Q: The target is a DUF4942 domain-containing protein from Gammaproteobacteria: MIIEQFINEKITQIRAYITAVINHSLHYTELDKFVENTMAEWTLLQVSDETPNNARERVFWHIMHELSLHSANELDYDLYLKSEISTCLEFFSGTGSYPIDCIGWRPIP

The starting minibinder is: VIDRERILERVERKLRAFYERIGDRASLRITRWQIQQTIQVAEEMIAELDDDDPEDRERREILEAIIEILERWLEFVEARLRRLEQ

Modelled complex:
């Protein structure tokens, strides 16, 4: 699978999942499961870490790592996590800037 | 207003989580490269800031602090690589 296609498809999906969890139309465990499944799918691609990335990919991994370190249920009460997520979503929509605290590293195998 | 303390705490936590997962020399070398790239991206963002904009002055301070954190973690990675060479 082409890396850019994978990242763009997952960006579209994670935007929908996050929105649904914030609006309480999806239980937060579904977002947690999506994050776990996406990490597993990435591992199966066996991508070399030397392959160049871009800003969209770095922001994608940034938000994935935030959600990996925090349970998605923290979106209900952690205002800083919400702000981080919102910044990432605004970047993906083209209305916001690259996050200044972006640590967008590919997962370590 | 940007919450500087929260931003730096979350950056540090994320870097620690990455560092603790590293299990071999190849992964350490890739992590060293990713730290260096992240520093370069931060420096490029600093270069684009408007020093006359108070909000951009605050962003500069945060980015400079992030670079200092990244440089500390780079030293941790380099020290671990040196130990593996013994």
């Amino acid at each position: 699978m082409i890396i850019e296609q994978f990242i763009n498809e997952k960006i579209t999906q994670i935007r929908a999942y996050i929105t649904a969890v914030i609006n309480h139309s999806l239980h937060y465990t579904e977002l947690d499961k999506f994050v776990e499944n996406t990490m597993a799918e990435w591992t199966l691609l066996q991508v070399s870490d030397e392959t160049p990335n871009n800003a969209r990919e770095r922001v994608f991994w940034h938000i994935m790592h935030e959600l990996s370190l925090h349970s998605a249920n923290e979106l209900d009460y952690d205002l800083y996590l919400k702000s981080e997520i919102s910044t990432c979503l605004e970047f993906f929509s083209g209305t916001g800037s690259y996050p200044i605290d972006c640590i967008g590293w590919r997962p370590i195998p | 207003v940007i919450d500087r303390e929260r931003i730096l705490e979350r950056v540090e936590r994320k870097l620690r989580a990455f560092y603790e997962r590293i299990g071999d020399r190849a992964s350490l070398r890739i992590t060293r490269w990713q730290i260096q790239q992240t520093i370069q991206v931060a420096e490029e963002m600093i270069a684009e800031l408007d020093d006359d904009d108070p909000e951009d002055r605050e962003r500069r301070e945060i980015l400079e602090a992030i670079i200092e954190i990244l440089e500390r973690w780079l030293e941790f990675v380099e020290a671990r690589l040196r130990r593996l060479e013994q």

Where do they meet?

A: The binder's three helices cover a helical target surface, including His62, His65, Glu66, Leu69 and Tyr80, and neighboring loops bearing Asp49, Asp101, Ile103 and Trp105. Every structure and outcome here is computed, not measured.

Q: First come K14L, A17W, F18L and Q34N. Binder Lys14 has polar bonds to target His62 and Glu66, Ala17 grazes Leu69, Phe18 contacts His65, Trp105 and Ile108, and Gln34 touches Trp105 and bonds to Arg106's backbone. Keep, cut, or indifferent?

A: Keep; predicted binding improves, making this the current lead. Leu14 and Leu18 still pack against the target, while Trp17 spreads over His65, Ser68 and Leu69. That added nonpolar cover may outweigh the lost polar bonds, though no mutation is isolated.

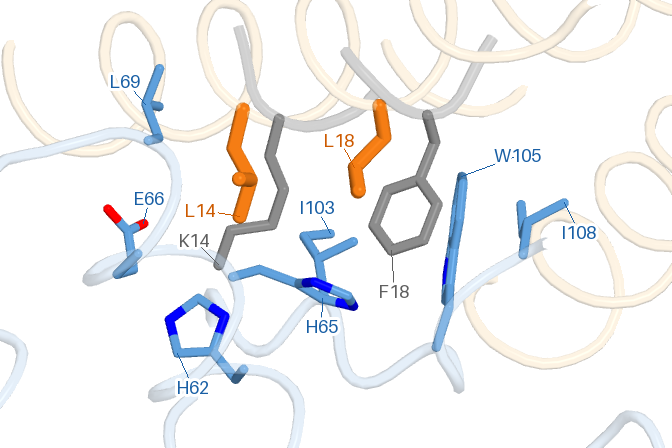
K14L and F18L near target His65, Glu66 and Trp105, with old side chains gray, new ones orange and target residues blue. Dashes in these pictures mark polar contacts in a single prediction; the description keeps to bonds found in a majority of the models.

Q: Take R10Y, S27K and Q37I. Arg10 forms salt bridges with target Glu66, Asp78 and Glu84, Ser27 skims Ile108, and Gln37 has no steady partner. Does this candidate retain, exceed or fall short of the current lead's binding?

A: It is predicted to fall far short, with no reliable placement on the target. Removing a positive charge from among acidic residues is a plausible cause.

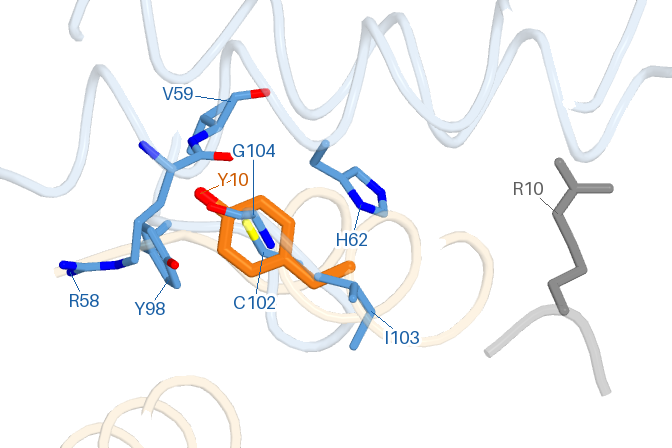
R10Y overlaid on the earlier pose, with target Arg58, His62 and Ile103.

Q: Binder Arg6 rests on target Tyr80, Val11 on Asp101, Asn34 on Trp105, and Met45 on Tyr98 and Ile100. Do R6W, V11H, N34Y and M45L compromise binding?

A: Yes, severely, in the prediction. No convincing complex emerges; the bulky new rings may crowd the interface.

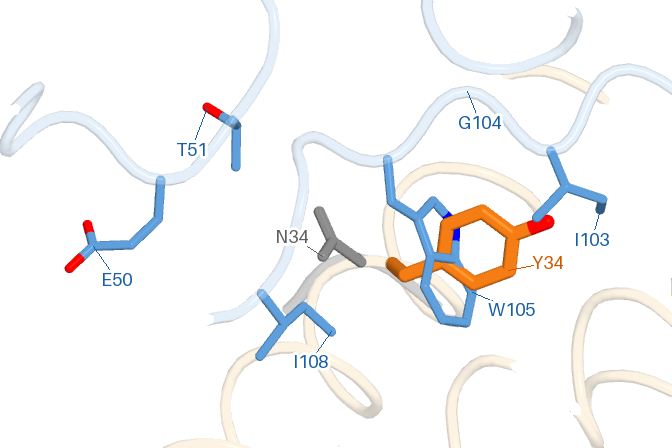
N34Y overlaid on the earlier pose, with target Trp105 and Ile108.

Q: Arg13 brushes target Leu69 and His70, Leu15 and Leu18 both touch Trp105, and Ile66 meets Asp101. Are R13F, L15I, L18M and I66S worth it?

A: Probably not; predicted binding drops sharply. The pose is too uncertain for contacts to explain why.

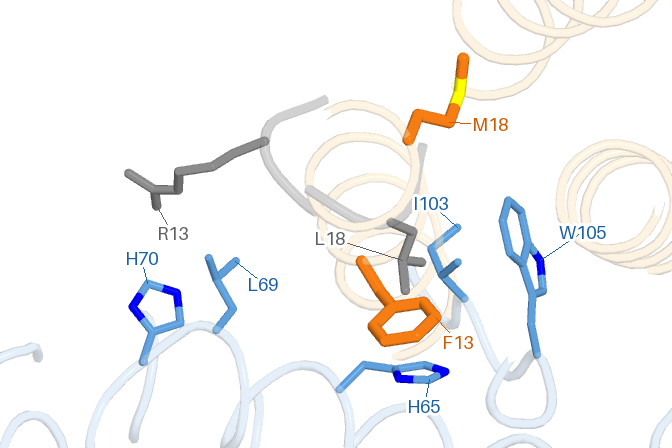
R13F and L18M overlaid on the earlier pose, with target His65, Leu69 and Trp105.

Q: What's the call on L14V, L18N and Q37M? Leu14 touches target His65 and Ile103, Leu18 touches His65 and Trp105, and Gln37 is free.

A: Cut; modelled binding worsens. Val14 keeps its partners and Met37 reaches Arg58, but Asn18 trades His65 for Ile108. A polar amide probably suits this nonpolar patch less than leucine.

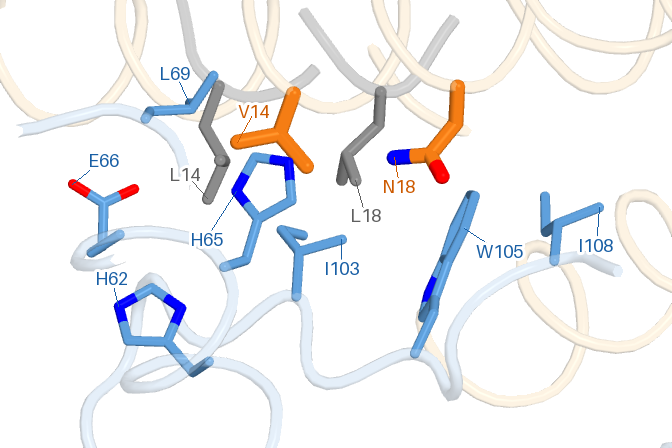
L14V and L18N near target His65, Ile103 and Trp105.

Q: How does a candidate with I7R, R10Y, T38I and I66T compare? Ile7 and Ile66 lie against target Asp101, Arg10 pairs with the acids, and Thr38 hydrogen-bonds to Trp105.

A: Its predicted binding falls far short, without a dependable pose. Arg10's charge and Thr38's hydroxyl both disappear, and either could matter.

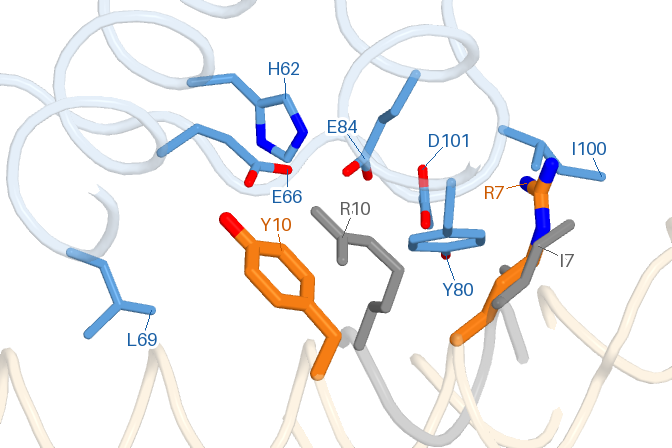
R10Y and I7R near target Glu66, Glu84 and Asp101.

Q: Do R13M, L14K, I22R and I66F compromise binding? Arg13 grazes target Leu69, Leu14 touches His65 and Ile103, Ile22 meets Ile108, and Ile66 meets Asp101.

A: No, it is expected to roughly match the current lead, which stays. Lys14 regains its bonds to His62 and Glu66, Met13 contacts Leu69, Arg22 bonds to Pro109's backbone, and Phe66 reaches Ile103. Position 14 apparently accepts lysine too, whose long stem still packs.

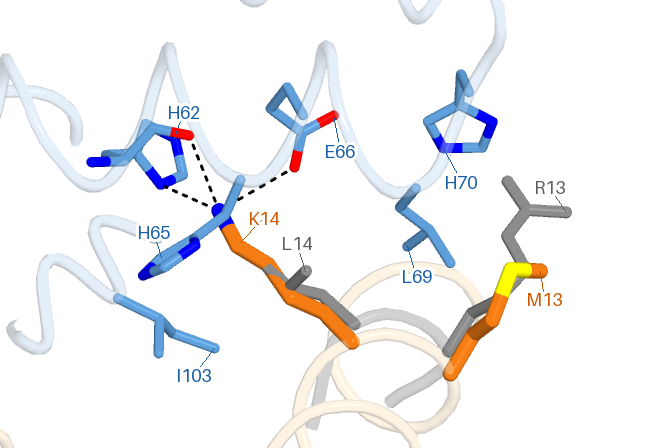
L14K and R13M near target His62, Glu66 and Leu69.

Q: Are L14Y, R59K and I62M worthwhile? Leu14 sits on target His65 and Ile103, Arg59 skims Ile100, and Ile62 presses against it.

A: Probably not; a large loss is predicted. Lys59 and Met62 keep similar contacts. Tyr14 hydrogen-bonds to His65, but binder Arg10 loses Glu66 and Leu15 loses Ile103, suggesting the ring disturbs its neighbors.

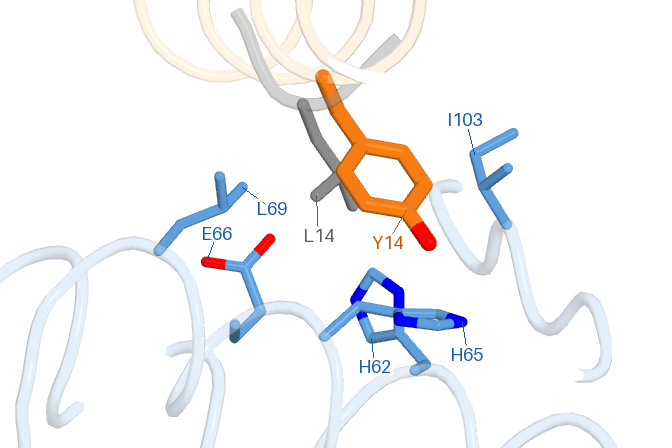
L14Y near target His65, Glu66 and Ile103.

Q: Keep or cut Q37E, V41I and W73F? Val41 touches target Tyr98; Gln37 and Trp73 lack steady partners.

A: Indifferent; computed binding is about flat, so the current lead stands. Glu37 bonds to Thr51, Ile41 switches to Arg58, and Phe73 stays clear. These positions seem tolerant.

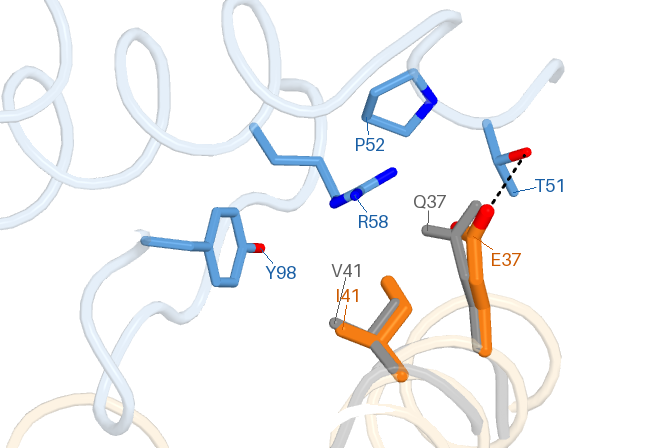
V41I and Q37E near target Thr51, Arg58 and Tyr98.

Q: Do R6V, W17D, L18F and M45G retain binding? Arg6 touches target Tyr80, Trp17 covers His65, Ser68 and Leu69, Leu18 meets His65 and Trp105, and Met45 spans Tyr98 and Ile100.

A: Predicted binding falls short. Val6 keeps Tyr80 and Phe18 adds Ile103 and Ile108, but Asp17 only grazes Leu69 and Gly45 loses contact. Stripping away two large nonpolar side chains likely costs more than is gained.

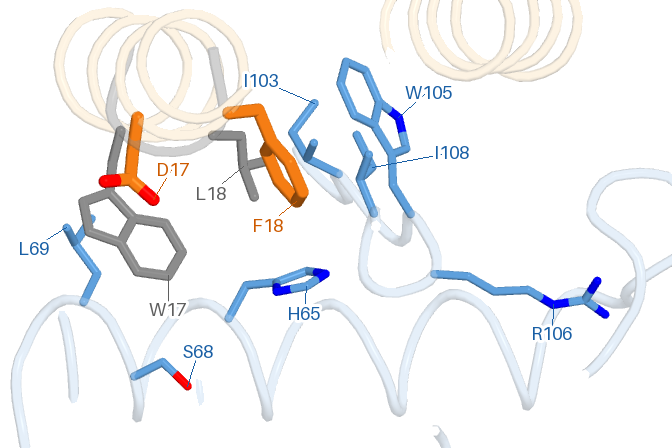
L18F and W17D near target His65, Leu69 and Trp105.

Q: Arg6 contacts target Tyr80, Val11 contacts Asp101, and Thr31 contacts Trp105. Do R6I, V11H and T31V hurt binding?

A: Yes, heavily, as modelled. Ile6 keeps Tyr80, His11 moves to Ile103, and Val31 only skims Trp105 and Ile108. Binder Leu14 and Leu15 also lose contacts, perhaps displaced by histidine's bulk.

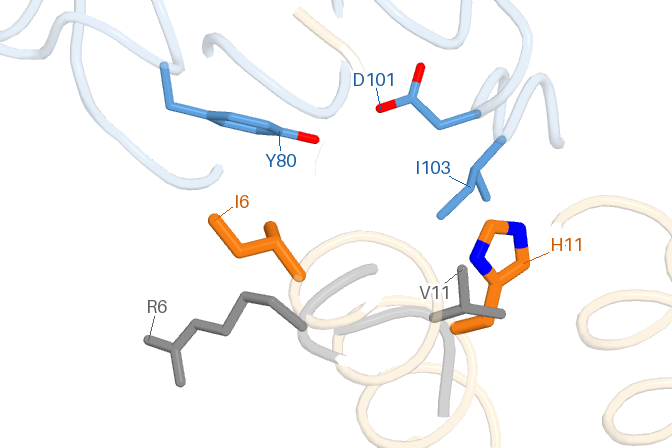
V11H and R6I near target Tyr80, Asp101 and Ile103, with the old binder overlaid on the new pose.

Q: Are R6K, R10V, N34L and I66M worth it? The original residues meet target Tyr80, the acidic cluster, Trp105 and Asp101, respectively.

A: Probably not; expected binding plunges, and the binder finds no credible position. Losing Arg10's salt bridges is again a suspect.

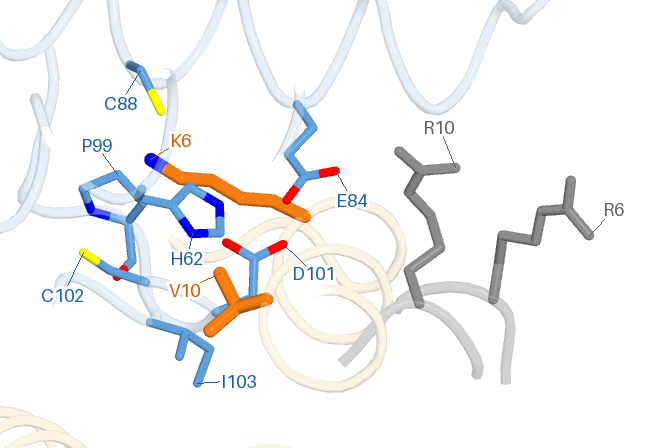
R10V and R6K overlaid on the earlier pose, with target His62, Glu84 and Asp101.

Q: Give me a call on L15V, I22A and A26R. Leu15 touches target Ile103 and Trp105, Ile22 touches Ile108, and Ala26 has no steady partner.

A: Keep; predicted binding improves, and this becomes the current lead. Val15 holds both partners, Ala22 only brushes Ile108, and Arg26 forms a salt bridge with Asp49. Binder Asn34 also bonds to Arg106's backbone. The new charge pair may help, as may closer seating around smaller side chains.

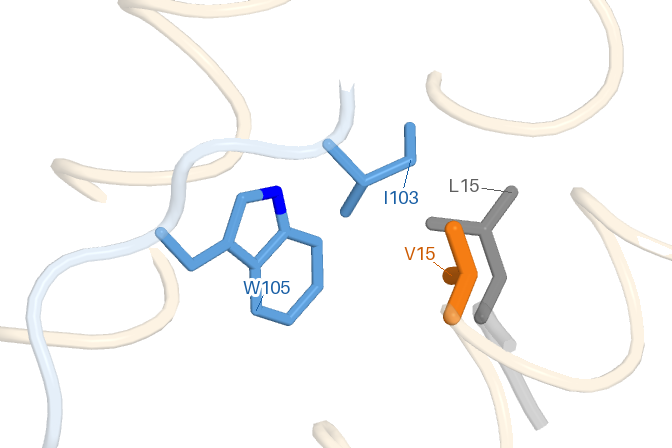
L15V near target Ile103 and Trp105.

Q: Where do R10N, V11Y, R26N and S27L leave binding? Arg10 pairs with target Glu66, Val11 touches Asp101 and Ile103, Arg26 pairs with Asp49, and Ser27 meets Ile108.

A: Far short of the current lead, by prediction. Asn10 hydrogen-bonds to Glu66 and His70, and Tyr11 and Leu27 keep their partners. However, both salt bridges vanish and binder Val15 and Thr31 leave Trp105, which probably contributes.

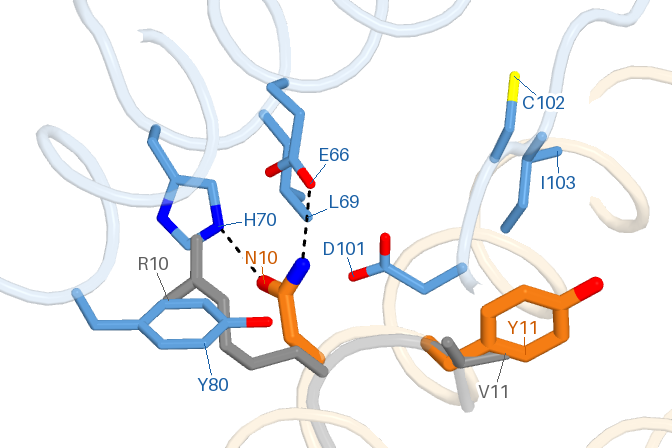
R10N and V11Y near target Glu66, His70 and Asp101.

Q: Do R10M, R13V, I30Y and I35Q compromise binding? The existing residues contact target Glu66, Leu69, Asp49 and Trp105, respectively.

A: Yes, the predicted loss is large, with no trustworthy pose. Methionine cannot supply Arg10's charge, and glutamine may suit Trp105 poorly.

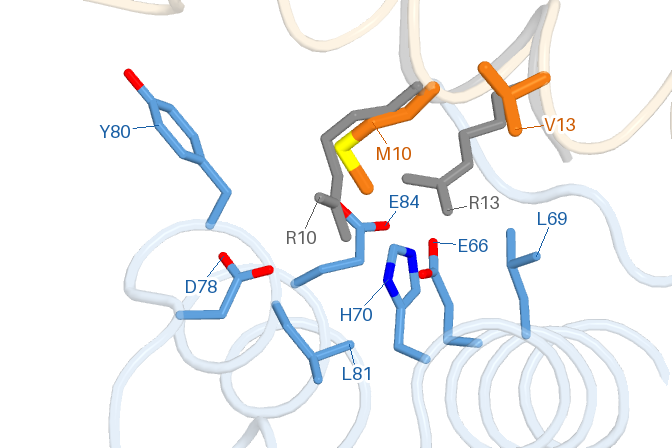
R10M and R13V overlaid on the earlier pose, with target Glu66, Leu69 and Tyr80.

Q: Would D3Y, W17T and A22R pay off? Asp3 grazes target Tyr80, Trp17 covers His65, Ser68 and Leu69, and Ala22 skims Ile108.

A: Probably not; computed binding falls steeply and the binder shifts. Tyr3 brushes Asp101, while Thr17 and Arg22 have no steady partners. Arg22 appeared in a neutral candidate, so losing tryptophan's broad ring seems the likelier cause.

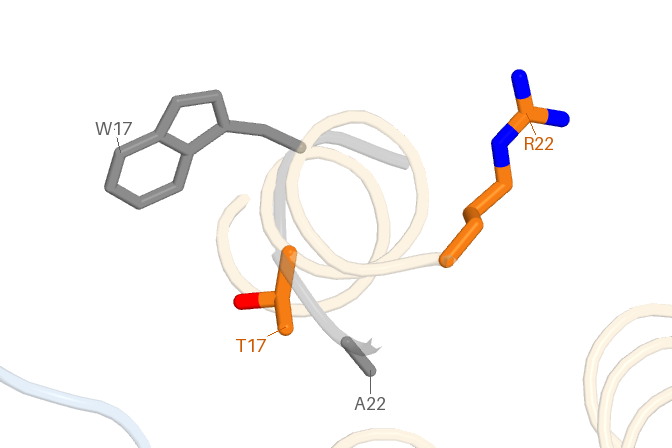
W17T and A22R, with the old binder overlaid on the new pose and no target residue close enough to draw.

Q: Keep or cut L14Y, V15P and R26M? Leu14 touches target His65 and Ile103, Val15 touches Ile103 and Trp105, and Arg26 pairs with Asp49.

A: Cut; predicted binding worsens greatly. Tyr14 bonds to Glu66, but Pro15 loses Ile103, Met26 loses Asp49, and binder Trp17 leaves His65. Proline may also distort the first helix.

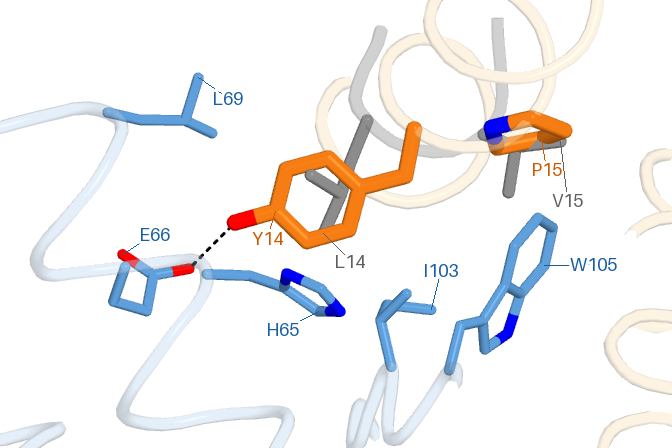
L14Y and V15P near target Glu66, Ile103 and Trp105, with the old binder overlaid on the new pose.

Q: Which design is best overall?

A: The one carrying K14L, L15V, A17W, F18L, I22A, A26R and Q34N, predicted to bind far better than the start, with a confidently modelled interface: VIDRERILERVERLVRWLYERAGDRRSLRITRWNIQQTIQVAEEMIAELDDDDPEDRERREILEAIIEILERWLEFVEARLRRLEQ

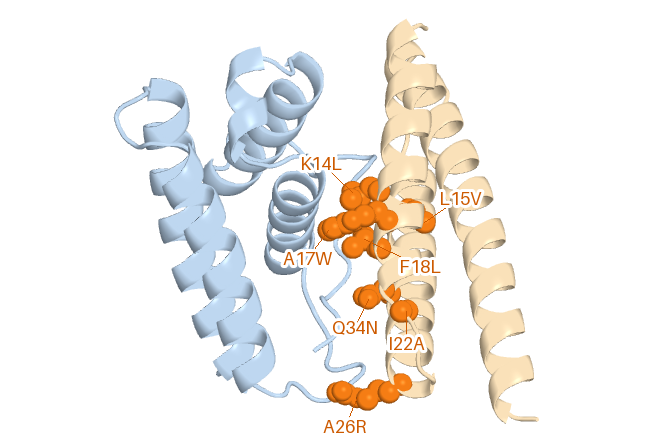
The final complex, with the target pale blue, the binder pale orange and mutated side chains as orange spheres.

Q: What does this target want from a binder?

A: The predictions favor a nonpolar center flanked by positive charges, though grouped mutations leave individual credit uncertain. Compact, nonpolar binder residues at 11, 14, 15 and 18 fit around target His65, Ile103 and Trp105, with lysine also tolerated at 14. Position 17 favors a broad aromatic ring over His65, Ser68 and Leu69. Binder Arg10 and Arg26 pair with target Glu66 and Asp49, and every candidate replacing either scores far worse in predicted binding.

Binder Asn34 and Thr38 supply hydrogen bonds around target Trp105 and Arg106, while Met45, Ile62 and Leu63 cover Ile100. The predictions discourage uncharged residues at 10 and 26, rings at 11 and 14, proline at 15, and small polar side chains at 17 and 18.